# Shaping a minibinder against HicA

The target is the bacterial protein HicA.

Target sequence: MVKSDKKIGRLKSKPKDFTWGELKTVLSLFDFLEIKTGKTSGSRVKFYNEKLKVVICMHKPHNPPYLKDYQIKQVLDTLENNGLT

Starting binder sequence: GDDGDDEEDIEFFYRYITQFRPFLSRRAMRRLIRAVRSGELSAKRAMRMFDRAWDNSTEDSEPRDIARAAAELLALQ

Here is the predicted structure of the unmutated complex.
Amino acid sequence: MVKSDKKIGRLKSKPKDFTWGELKTVLSLFDFLEIKTGKTSGSRVKFYNEKLKVVICMHKPHNPPYLKDYQIKQVLDTLENNGLT
Amino acid sequence: GDDGDDEEDIEFFYRYITQFRPFLSRRAMRRLIRAVRSGELSAKRAMRMFDRAWDNSTEDSEPRDIARAAAELLALQ
Repeated sequence: MVKSDKKIGRLKSKPKDFTWGELKTVLSLFDFLEIKTGKTSGSRVKFYNEKLKVVICMHKPHNPPYLKDYQIKQVLDTLENNGLT
Repeated sequence: GDDGDDEEDIEFFYRYITQFRPFLSRRAMRRLIRAVRSGELSAKRAMRMFDRAWDNSTEDSEPRDIARAAAELLALQ
């Protein structure tokens, strides 16, 4: 099984403990890489897929370091709407 | 297109706005897309408004701040 399939399956279950690190791994597998946007603070992060020209703007969660439900929906919707899943 | 939108600007807006789909009603989404496609709303201006709203938001406020930005853009129509 491809690594992205396992992580996507877990993300689709809408877990309460999906970490920012796990998210970066998933996004990287779909070629979404963090980009620097001027004076963006450490908690405001943009990911960009250059081939598709798709951006995802996200707040890095703190305390706890887990994705919020809306962030899970945002990521899943973005991947699905761009034909990646 | 420094002051206006070309086709690429409009196509980029379609991809750009998908990240915010969960925060917007289906009606708001359709109205935004229609306004950008018709030229009534600049894609570049709309993206700047959303970027500004996002820059001023927190992880707790982002959904409501994005929804408010959409409402403000549509109120200008």

All structures and binding outcomes here are computational estimates, and none has been measured.

## The binder's helices

Grafting alanine in place of Pro63 onto the parent, meaning the best binder so far, leaves its predicted grip on HicA about the same. The proline, in helix 4, rests against target Tyr70, while alanine makes no lasting contact. That contact seems dispensable, though small shifts elsewhere may compensate. The starting design remains the parent.

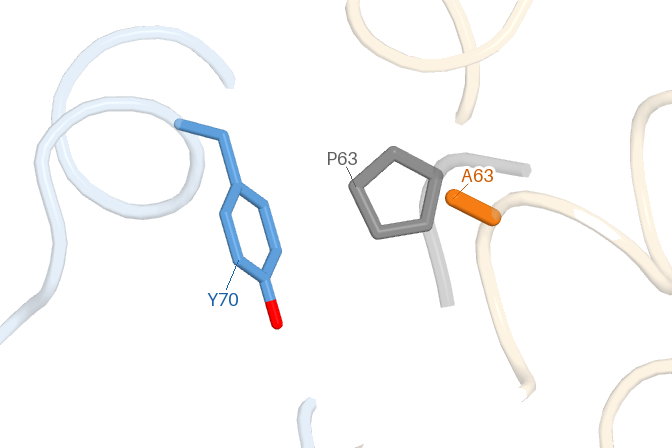
Alanine in place of Pro63 near target Tyr70, with the old side chain gray, the new one orange and target residues blue. Here and below, any dashes link polar atoms that lie close in one sampled model; the text follows the consensus of the predictions, so the two can differ.

With leucine in place of Gln19, predicted recognition of HicA is far poorer than in the parent. This helix 1 glutamine lies against target Val55, Ile56 and Cys57 and hydrogen-bonds to the Cys57 backbone. The variant yields no reliable model of the complex, plausibly because leucine's side chain cannot make that bond.

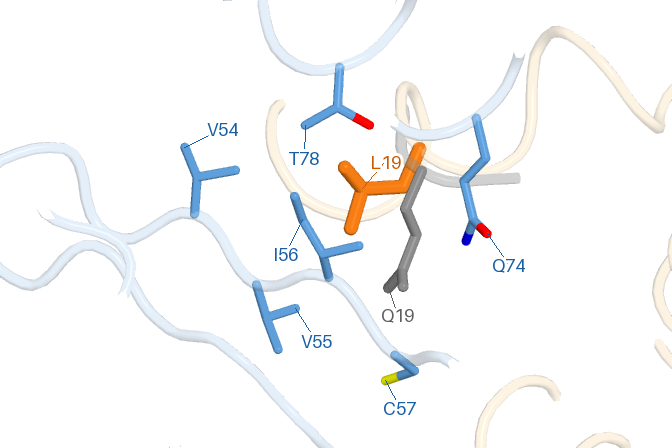
Leucine in place of Gln19, overlaid on the parent's pose near target Val55, Ile56, Cys57 and Gln74.

The variant with threonine in place of Asp51 is expected to bind less avidly than the parent. Either residue, in helix 3, only grazes target Lys46. Removing a negative charge near that lysine may hurt, but binder Asp55 gains a salt bridge to it, so the contacts do not clearly explain the loss.

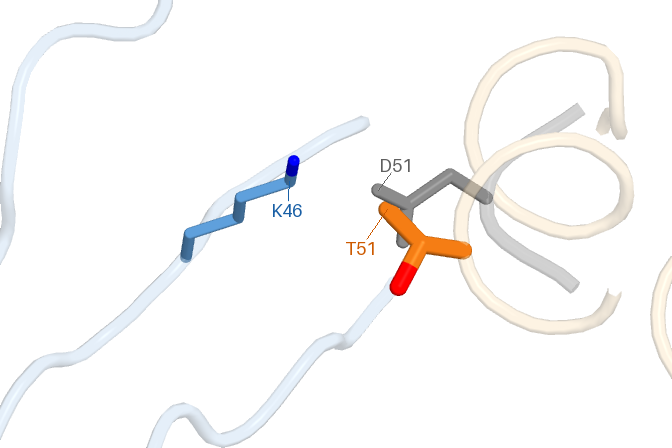
Threonine in place of Asp51 beside target Lys46.

Valine in place of Tyr16 on the binder sends predicted binding sharply down. The tyrosine, in helix 1, leans on target Val55, and the variant cannot be placed with confidence. Valine may be too short to reach, and its branched shape also suits helices poorly.

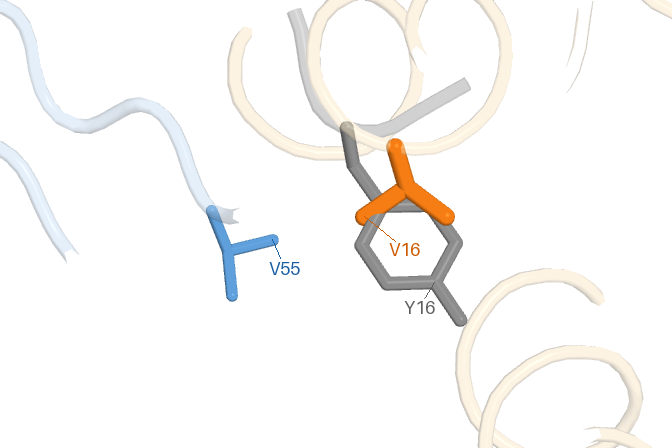
Valine in place of Tyr16, overlaid on the parent's pose near target Val55.

There is reason to expect that tyrosine in place of Phe23 makes binding much weaker. The parent's ring, also in helix 1, meets target Tyr70, whereas the variant has no dependable bound arrangement. Only a hydroxyl is added, which suggests that the site lacks room for it or resists a polar group.

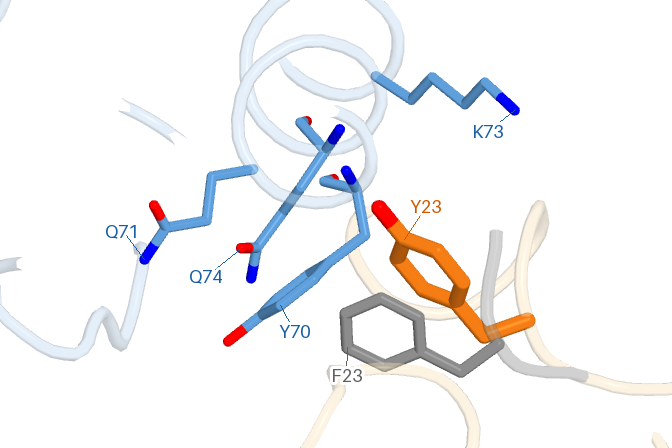
Tyrosine in place of Phe23, overlaid on the parent's pose near target Tyr70, Gln71, Lys73 and Gln74.

## The loop beside target His59

Grafting aspartate in place of Thr58 onto the parent improves its predicted grip. Both loop residues merely brush target His59 and Tyr70. Elsewhere, binder Trp54 gains a hydrogen bond to target His59, while binder Glu59 loses its salt bridge to target Lys68. The benefit may therefore be indirect, arising from the loop's shape. Asp58 is carried forward in the new parent.

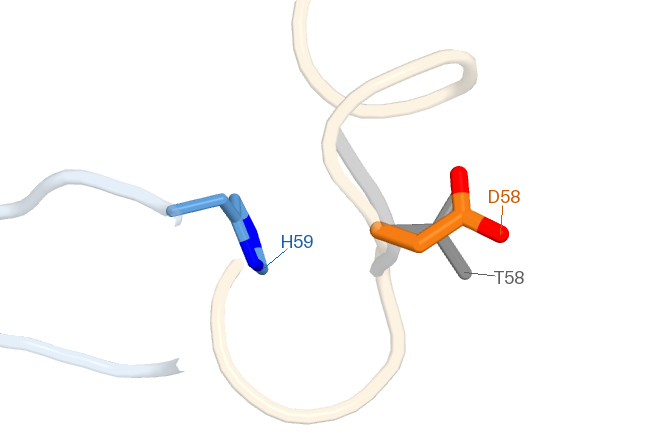
Aspartate in place of Thr58 beside target His59.

## Facing the target's strands and helix

With aspartate in place of Arg15, modelled recognition is far poorer than in the parent. The helix 1 arginine donates hydrogen bonds to the backbone of target Leu52 and Lys53 and lies along Lys53 and Val54. Aspartate's side chain cannot donate those bonds, which may be why the binder docks differently, with Asp15 against target Val55.

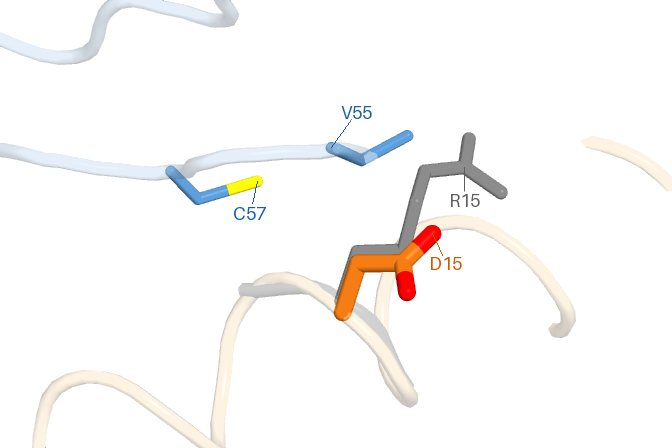
Aspartate in place of Arg15 near target Val55 and Cys57, with the parent overlaid on the variant's pose.

The variant with glutamine in place of Arg15 is predicted to bind far less avidly than the parent. No convincing complex emerges, even though glutamine can donate hydrogen bonds. Together, the two replacements suggest that this stretch of target backbone calls for arginine's reach or positive charge.

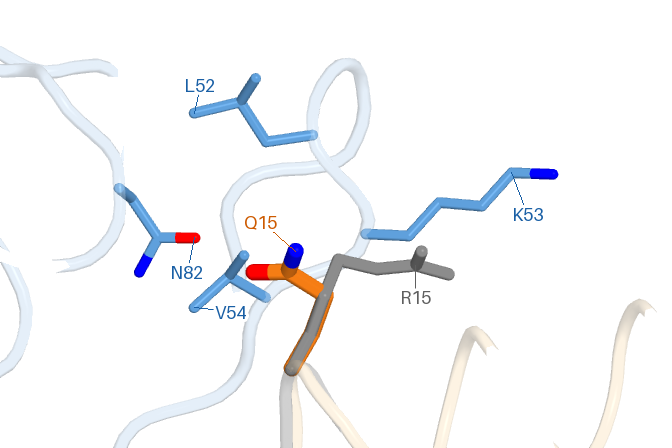
Glutamine in place of Arg15, overlaid on the parent's pose near target Leu52, Lys53, Val54 and Asn82.

Phenylalanine in place of Trp54 takes computed binding far below the parent's. The tryptophan, in helix 3, spreads across target Arg44, Val45, Lys46, Cys57, Met58 and His59, and hydrogen-bonds to His59. The variant's placement is uncertain. A smaller ring without the indole NH probably can neither cover this surface nor keep the bond.

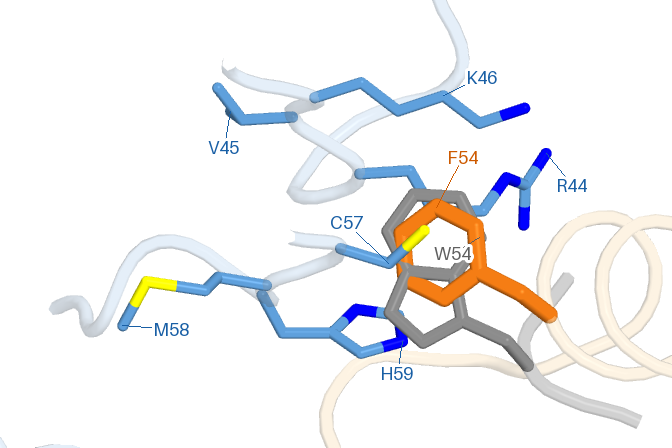
Phenylalanine in place of Trp54 among target Arg44, Val45, Lys46, Cys57, Met58 and His59.

Tyrosine in place of Gln19 can be expected to weaken binding greatly. As with leucine, no trustworthy complex is found. Tyrosine can form hydrogen bonds, but its bulky ring presumably cannot reproduce the fit of glutamine's slender amide against the target Cys57 backbone.

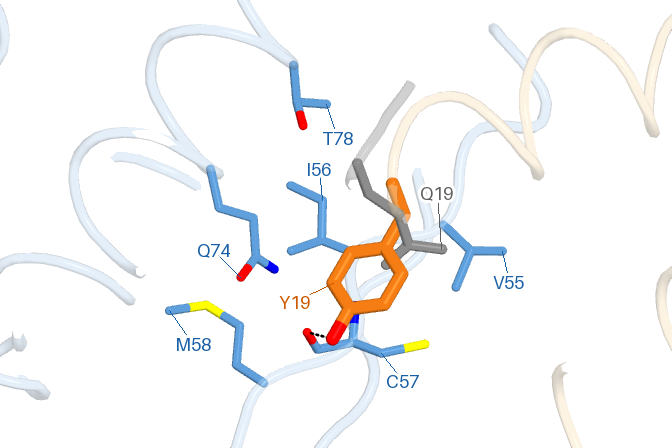
Tyrosine in place of Gln19 near target Val55, Ile56, Cys57 and Gln74.

Putting aspartate in place of Phe23 greatly loosens the predicted grip. The contact with target Tyr70 disappears with nothing steady in its place, and the backbone of binder Gln19 loses its hydrogen bond to target Gln74. Taken with the tyrosine result here, this points to a need for a nonpolar side chain of phenylalanine's size.

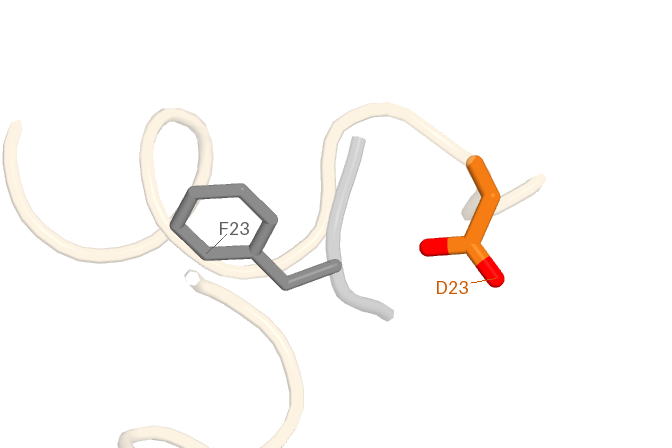
Aspartate in place of Phe23, with the parent overlaid on the variant's pose.

In the variant with methionine in place of Phe20, recognition is predicted to be far poorer. The phenylalanine only skims target Gln74, yet without it the binder has no well-defined position on HicA. Direct contacts do not explain this; the ring may help support helix 1 within the binder's own fold.

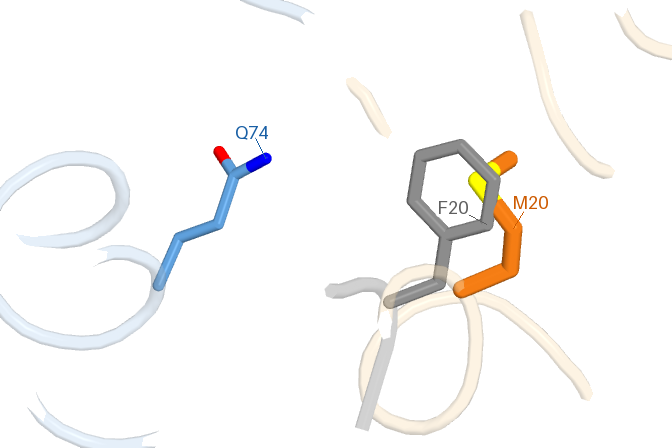
Methionine in place of Phe20 beside target Gln74.

With methionine in place of Phe12, the binder is expected to hold HicA far less avidly than the parent does. The helix 1 ring sits against target Lys53, while methionine finds no steady partner. A flat face may suit the lysine's hydrocarbon chain better than a thin, flexible side chain does.

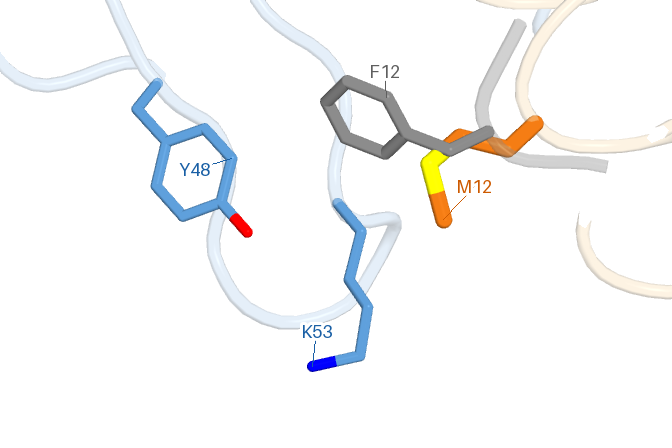
Methionine in place of Phe12 near target Tyr48 and Lys53.

## Around target His59 and Tyr70

Tyrosine in place of Glu62 on the binder brings predicted binding up. The helix 4 glutamate contacts target His59 and Tyr70 and hydrogen-bonds to Tyr70. Tyrosine gives up that bond but keeps both contacts, and it also reaches target Cys57, touching it and hydrogen-bonding to its backbone. This extra reach plausibly explains the gain, although binder Arg21 and Trp54 also pick up contacts with target Asn81 and Thr37, respectively. Tyr62 joins Asp58 in the parent.

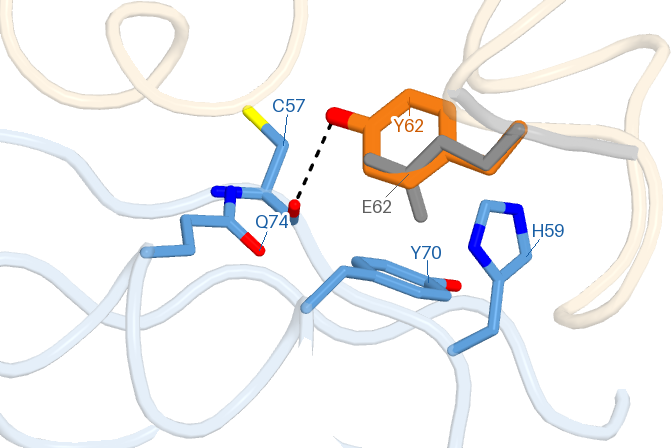
Tyrosine in place of Glu62 near target Cys57, His59, Tyr70 and Gln74.

There is reason to expect that asparagine in place of Asp58 makes binding neither stronger nor weaker. Both make only glancing contact with target His59 and Tyr70. The earlier gain over threonine may thus owe more to their shared shape than to charge. The parent keeps Asp58.

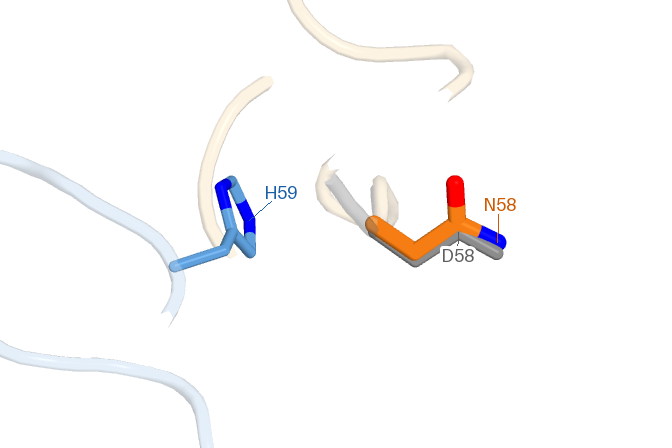
Asparagine in place of Asp58 beside target His59.

Grafting aspartate in place of Glu59 onto the parent leaves its modelled grip essentially unchanged. Both loop residues lie against target Lys68 and hydrogen-bond through their backbone to target Tyr70. Aspartate adds a salt bridge to Lys68 without evident benefit, perhaps because water competes for the charges. Glu59 stays.

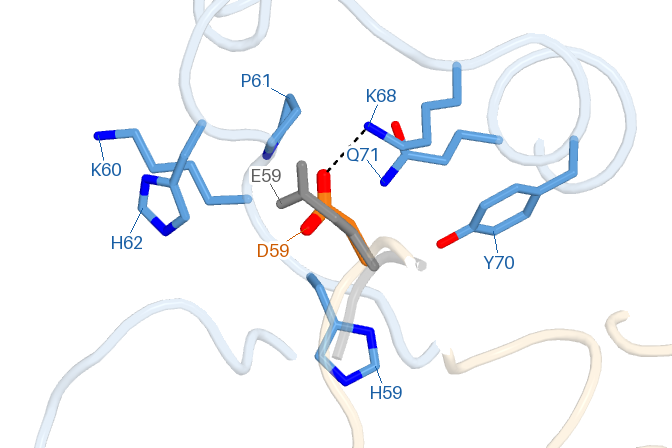
Aspartate in place of Glu59 near target His59, Pro61, Lys68 and Tyr70.

## The edge at target Lys53

With arginine in place of Phe12, predicted recognition is about equal to the parent's. Unlike methionine, arginine preserves the contact with target Lys53, despite their like charges. Its long chain and flat guanidinium group may stand in for the ring. The parent retains Phe12.

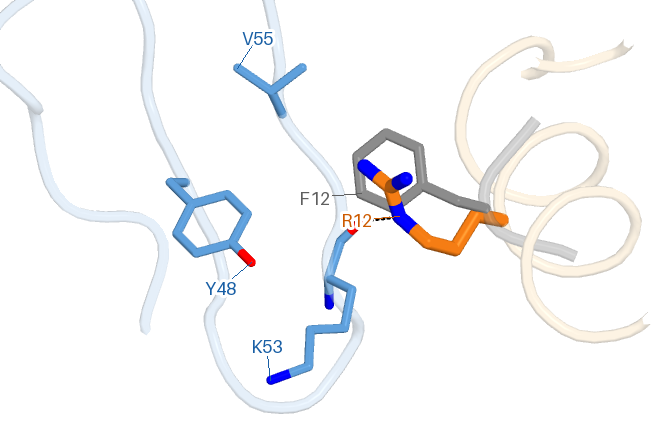
Arginine in place of Phe12 near target Tyr48, Lys53 and Val55.

## The whole interface

The best design carries aspartate in place of Thr58 and tyrosine in place of Glu62. It is predicted to bind far better than the starting design, with a confidently modelled interface.

Final binder sequence: GDDGDDEEDIEFFYRYITQFRPFLSRRAMRRLIRAVRSGELSAKRAMRMFDRAWDNSDEDSYPRDIARAAAELLALQ

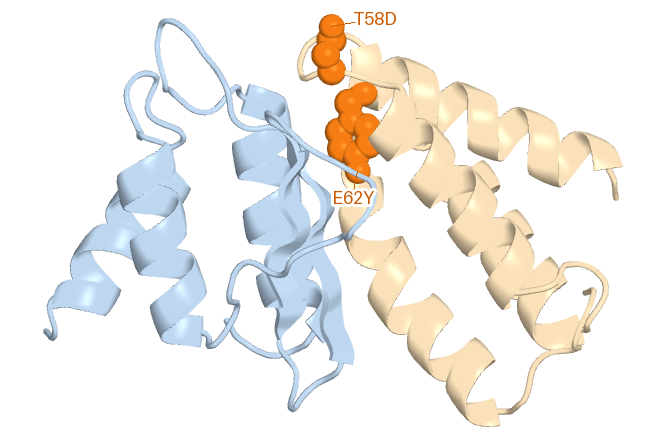
The final complex, with HicA pale blue, the binder pale orange and the replaced side chains, Asp58 and Tyr62, as orange spheres.

The predictions favor a binder whose side chains hydrogen-bond to HicA's backbone: Arg15 to target Leu52 and Lys53, and both Gln19 and Tyr62 to target Cys57. They also favor broad aromatic contacts, with binder Trp54 across the target's strands, Tyr16 on target Val55 and Phe23 on target Tyr70. Binder Phe20 and Asp51 are worth keeping, and the latter forms a salt bridge with target Lys46 in the final model.

There is some freedom elsewhere on the binder. Position 12 accepts phenylalanine or arginine, 58 aspartate or asparagine, 59 either acidic residue, and 63 proline or alanine, the last tested only in the starting design. The predictions argue against smaller side chains at 15, 16 and 54, leucine or tyrosine at 19, polar groups at 23, methionine at 12 or 20, and threonine at 51.